Q: The target is a RidA family protein from Hyphomicrobiales: MRNRIFSGAPSEAIAGYAKAVIDGSTIYVSGTTGRDPVTNEFPEDPAQQARNALSSINDTLRQAGSSLADAIVSRVFVTDAEAASSVIPVLGEVFGDIRPTSTFLICQIPAPGARVEIEITASRSGSVVPG

The starting antibody Fv, numbered sequentially along its heavy (HC) and light (LC) chains, is: VH: QVQLVQSGAEVKKPGASVKVSCKASGYTFTNYFTNWVRQAPGQGLEWMGWINPKLGITDYAQKVQGRVTMTADTSTSTAYMDLRSLRSDDTAVYYCARGSIKNILYGMDVWGQGTTVTVSS VL: DIVMTQTPLSLSVTPGQPASISCKSSQSLVLLKDDRYLYWYLQKPGQPPQLLIYEASNRASGVPDRFSGSGSGTDFTLKISRVEAEDVGIYYCMQALRLPYTFGQGTKVEIK

A: Every structure and binding effect described here comes from prediction, not from laboratory measurement.

Q: What would you anticipate from HC threonine 58 to glutamate with HC leucine 105 to proline?

A: A predicted improvement, making this mutant the incumbent. HC position 58 only grazes target Arg124 either way. In CDR-H3, proline gives up leucine's packing on target Arg62, while the LC Ala96 backbone gains a hydrogen bond to that arginine. Proline may stiffen the loop, but neither edit can be credited alone.

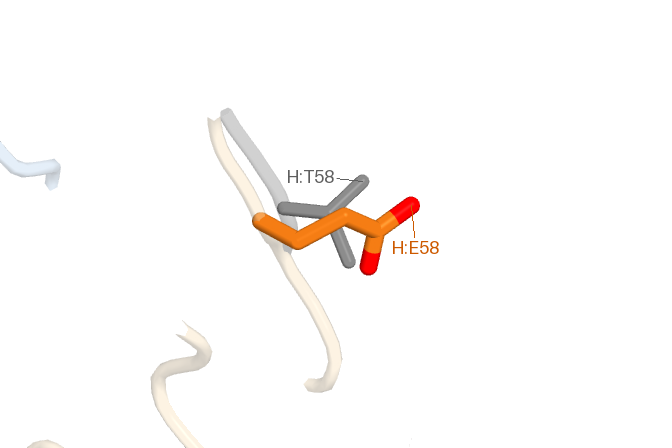
HC threonine 58 to glutamate, old side chain gray and new orange, with no target residue (blue in other close-ups) near enough to draw. The close-ups each come from a single predicted structure, whose polar contacts are dashed; the discussion ignores those that don't recur across predictions.

Q: Would HC glutamate 58 to threonine with LC lysine 33 to glutamate count as affinity-maturing?

A: No, predicted affinity erodes, so the incumbent stays. LC Glu33 forms a salt bridge with target Arg51, which lysine only brushes, but HC Ile57, beside the restored threonine, loses target Ala64. A new charge pair does not guarantee a net gain.

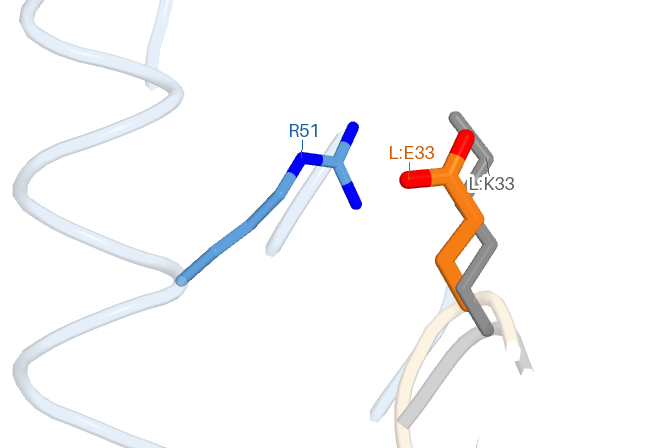
LC lysine 33 to glutamate, with target Arg51.

Q: Do LC leucine 31 to isoleucine and LC alanine 96 to glycine render the binder less effective?

A: No, it is modelled as about equally effective, and neither edit is kept. LC Ile31 still rests against target Leu68 and Ala69. LC Gly96 retains the hydrogen bond to target Arg62, which uses the backbone and needs no side chain.

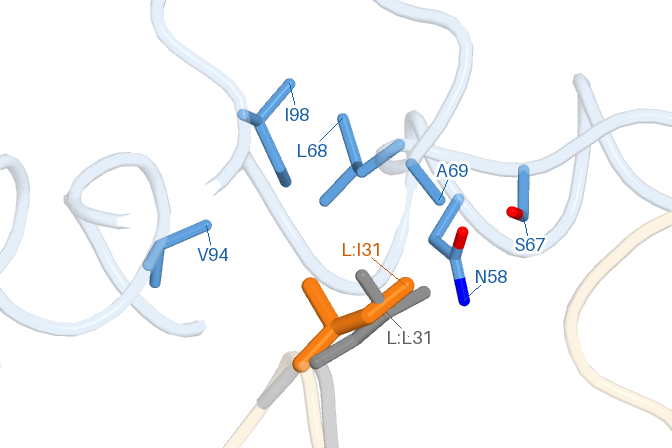
LC leucine 31 to isoleucine, near target Leu68 and Ala69.

Q: Would HC isoleucine 101 to asparagine with LC leucine 31 to aspartate compromise the binder's hold?

A: Yes, severely in the prediction, and the mutant is dropped. In the incumbent, HC Ile101 packs against target Gln63, and LC Leu31 against target Leu68 and Ala69. Polar replacements plausibly spoil this packing, but the mutant cannot be placed reliably on the target, so its contacts are unknown.

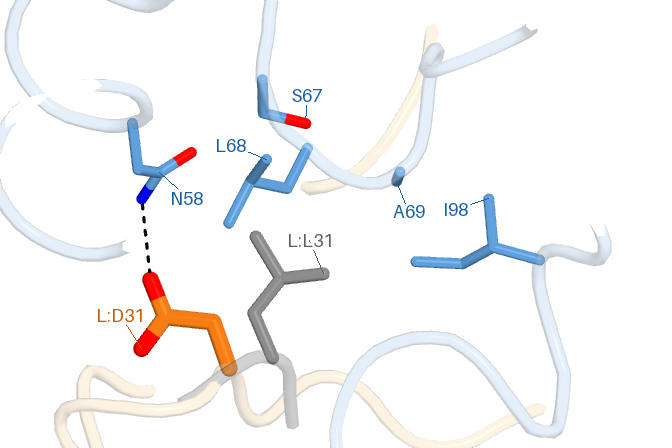
LC leucine 31 to aspartate, near target Leu68 and Ala69.

Q: Would HC leucine 55 to glycine with LC arginine 98 to glycine hurt how the binder sticks?

A: Yes, they are predicted to hurt badly, so the incumbent stands. Glycine removes the HC side chain lying against target Ile5 and Gln63, and the LC side chain forming a salt bridge with target Asp70. No trustworthy complex emerges, and either loss could be responsible.

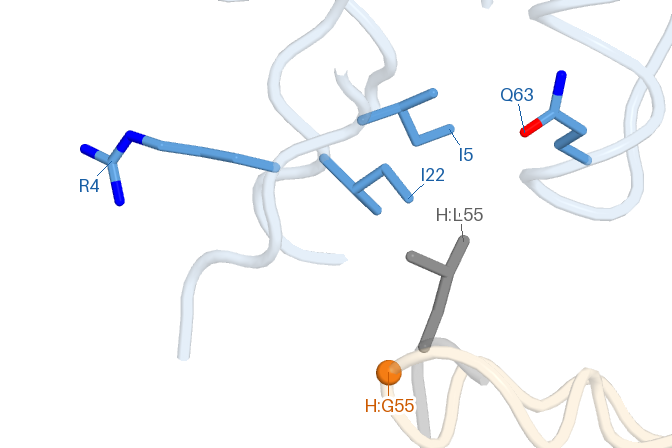
HC leucine 55 to glycine, near target Ile5, Ile22 and Gln63.

Q: Explain what LC lysine 33 to threonine and LC tyrosine 37 to phenylalanine do to binding.

A: They impair computed binding and are discarded. LC Thr33 gains hydrogen bonds to target Glu93. LC Phe37 still leans on target Arg62 but, lacking the hydroxyl, loses the hydrogen bond to target Asn58. That bond may matter more than the new ones.

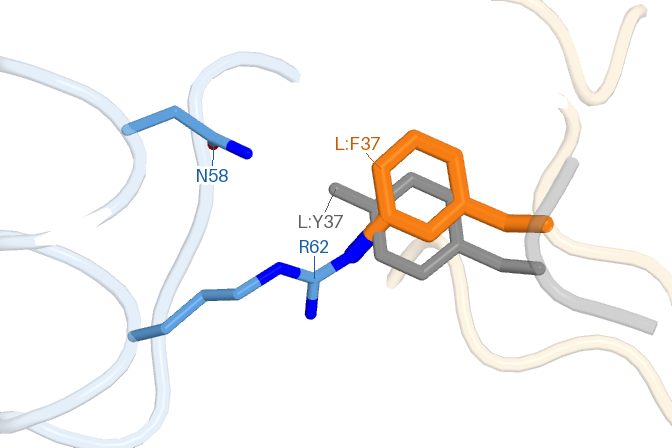
LC tyrosine 37 to phenylalanine, with target Asn58 and Arg62.

Q: What would you expect from HC isoleucine 104 to proline with LC leucine 31 to isoleucine?

A: Better predicted binding, and a new incumbent. HC Pro104 has no lasting target contact, where isoleucine skims target Asp59, but nearby HC Lys102 and HC Tyr106 now meet target Gln63 and Arg62, respectively. That arginine also trades a hydrogen bond with LC Ala96 for one with LC Tyr37. LC Ile31 keeps leucine's partners, so a reshaped CDR-H3 is a plausible, unproven cause.

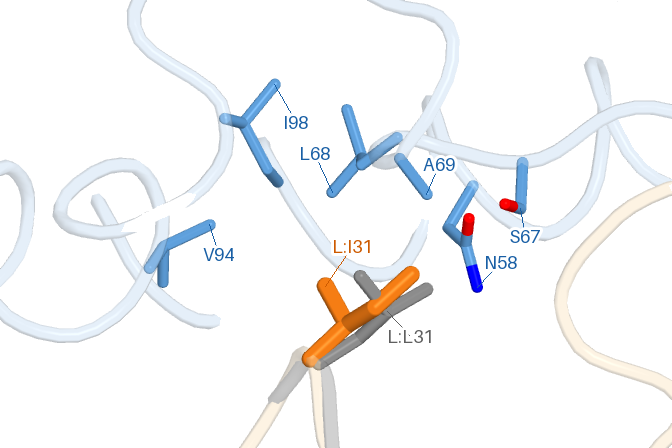
LC leucine 31 to isoleucine, near target Leu68, Ala69 and Val94.

Q: Would HC glutamate 58 to threonine with LC alanine 60 to phenylalanine mature affinity?

A: No, modelled affinity falls, and the incumbent remains. LC position 60 stays off the target, and HC Thr58 makes only glancing contact. Elsewhere, HC Ile57, HC Lys102 and HC Tyr106 lose packing contacts, though other contacts appear. Both mutants restoring threonine fare worse, hinting that glutamate helps, but its direct contacts do not explain why.

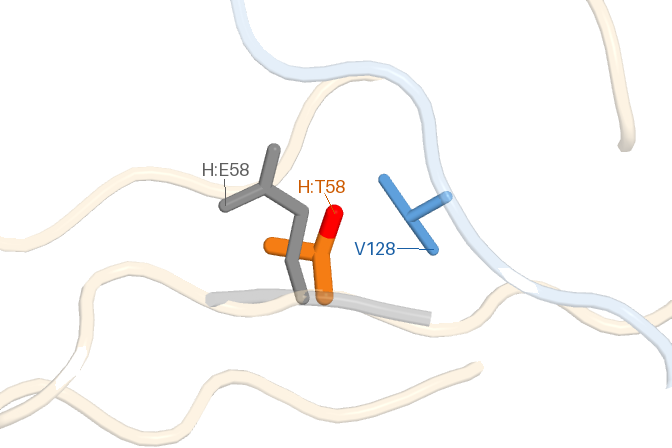
HC glutamate 58 to threonine, with target Val128.

Q: Do HC phenylalanine 33 to glutamine and LC leucine 32 to arginine make the binder less effective?

A: Yes, it is predicted to bind less well, so neither is adopted. HC Gln33 exchanges aromatic packing on target Gln63 for a hydrogen bond to the target Arg62 backbone. LC Arg32 keeps target Ser55 but swaps target Leu54 for Val94, a nonpolar neighbor that may suit a charge poorly.

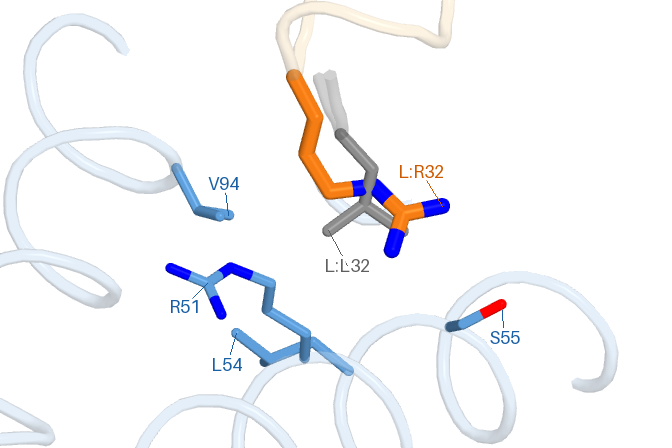
LC leucine 32 to arginine, with target Arg51, Leu54, Ser55 and Val94.

Q: Would HC glycine 99 to leucine with HC lysine 102 to aspartate loosen the hold?

A: Unlikely; the modelled hold tightens, and this mutant becomes the incumbent. HC position 99 has no stable target contact before or after, and HC Asp102 only brushes target Gln63, where lysine packs. HC Leu55 and HC Ile57 gain target Ile22, while several contacts with target Gln63 and Ala64 vanish. The benefit seems indirect, perhaps through repositioned loops.

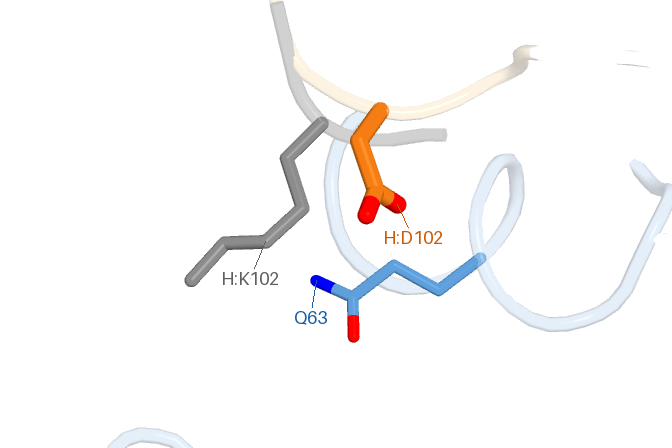
HC lysine 102 to aspartate, with target Gln63.

Q: Would HC leucine 55 to isoleucine with LC arginine 98 to histidine hurt binding?

A: Yes, a large loss is predicted, and the incumbent stays. HC Ile55 reaches target Ile5 instead of Ile22 and loses its backbone hydrogen bond to target Asn3. LC His98, probably uncharged, offers target Asp70 a hydrogen bond in place of a salt bridge. Both branching and charge may matter.

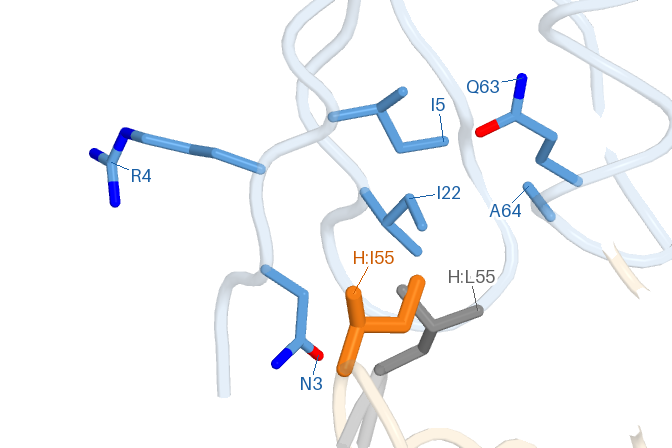
HC leucine 55 to isoleucine, near target Asn3, Ile5 and Ile22.

Q: Explain the effect of LC isoleucine 31 to leucine with LC leucine 32 to phenylalanine.

A: They greatly impair predicted binding and are not kept. LC position 31 retains its partners. LC Phe32 adds target Leu54, Leu68 and Val94 but leaves target Asn58, while CDR-H2 loses its packing on target Ile22. The bulky ring may shift the whole binder.

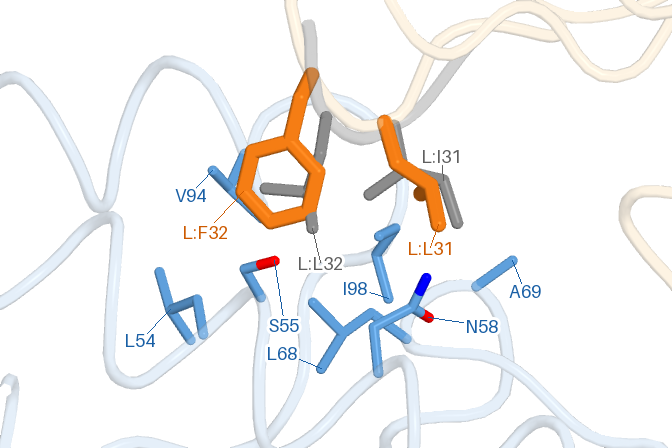
LC leucine 32 to phenylalanine and LC isoleucine 31 to leucine, near target Leu54, Asn58, Leu68 and Val94.

Q: What would you anticipate from HC isoleucine 57 to leucine with HC proline 105 to lysine?

A: A steep predicted decline, leaving the incumbent in place. HC Ile57 fits against target Ile22, Ala64 and Arg124, whereas leucine makes only faint contacts. HC Pro105 packs against target Arg62 in this incumbent; lysine hardly reaches it, possibly because like charges repel.

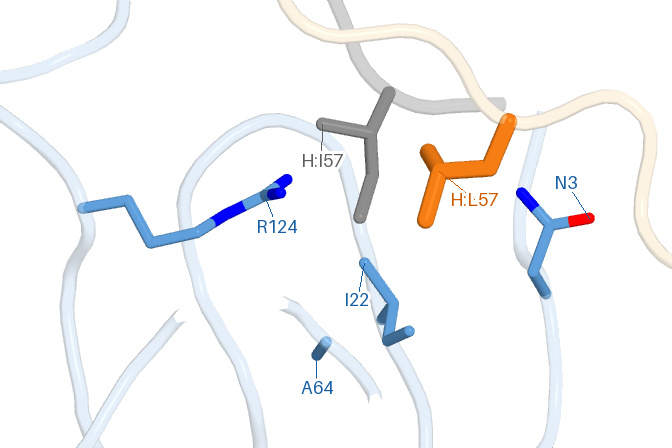
HC isoleucine 57 to leucine, with target Asn3, Ile22, Ala64 and Arg124.

Q: Would LC tyrosine 37 to tryptophan with LC leucine 97 to lysine be affinity-maturing?

A: No, computed affinity drops sharply, and both are rejected. LC Trp37 still lies against target Arg62 but loses tyrosine's hydrogen bonds to it and to target Asn58. LC Lys97 keeps target Ala69 and adds a backbone hydrogen bond to target Ser67. The missing hydroxyl is again a suspect.

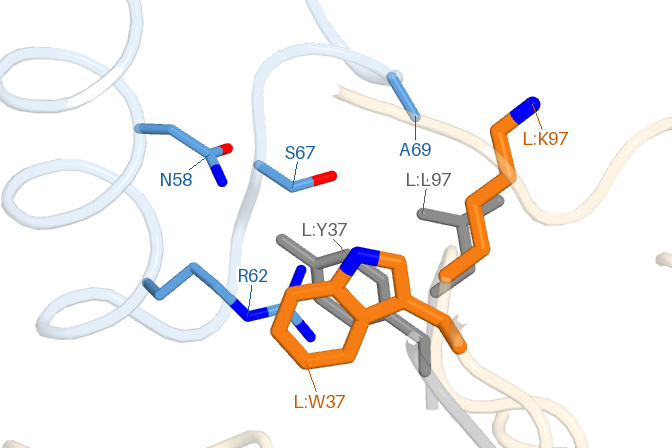
LC tyrosine 37 to tryptophan and LC leucine 97 to lysine, with target Asn58, Arg62, Ser67 and Ala69.

Q: Which design is best overall?

A: The incumbent carrying HC Glu58, Leu99, Asp102, Pro104 and Pro105, plus LC Ile31. It is predicted to bind far better than the start, with a confidently modelled interface: VH: QVQLVQSGAEVKKPGASVKVSCKASGYTFTNYFTNWVRQAPGQGLEWMGWINPKLGIEDYAQKVQGRVTMTADTSTSTAYMDLRSLRSDDTAVYYCARLSIDNPPYGMDVWGQGTTVTVSS VL: DIVMTQTPLSLSVTPGQPASISCKSSQSLVILKDDRYLYWYLQKPGQPPQLLIYEASNRASGVPDRFSGSGSGTDFTLKISRVEAEDVGIYYCMQALRLPYTFGQGTKVEIK

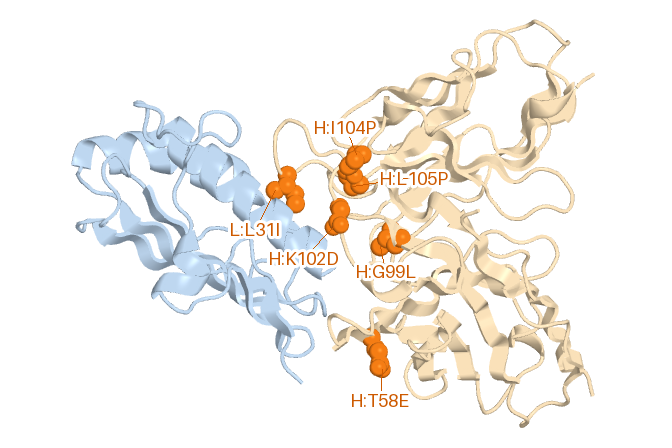
The final complex, target pale blue and binder pale orange, with side chains that differ from the start as orange spheres.

Q: What does this target want from a binder?

A: The predictions favor polar partners for target Asn58 and Arg62: LC Tyr37 hydrogen-bonds to both, LC Asp35 to the asparagine, and LC Glu55 pairs with the arginine. Salt bridges also join LC Arg98 to target Asp70, and HC Asp59 to target Arg124.

They favor closely fitting aliphatic side chains too: HC Leu55 and Ile57 on target Ile22, HC Ile101 on target Arg62 and Gln63, LC Leu32 on target Ser55 and Asn58, and leucine or isoleucine at LC position 31 on target Leu68 and Ala69. Aromatic HC Phe33 and Trp50 cover target Gly65, and CDR-H3 prolines accompany gains.

They argue against removing the LC Tyr37 hydroxyl or the LC Arg98 charge, adding charge or bulk to the LC 31 and 32 pair, and altering branching at HC positions 55 and 57. Because the edits come in pairs, these single-position preferences remain inferences.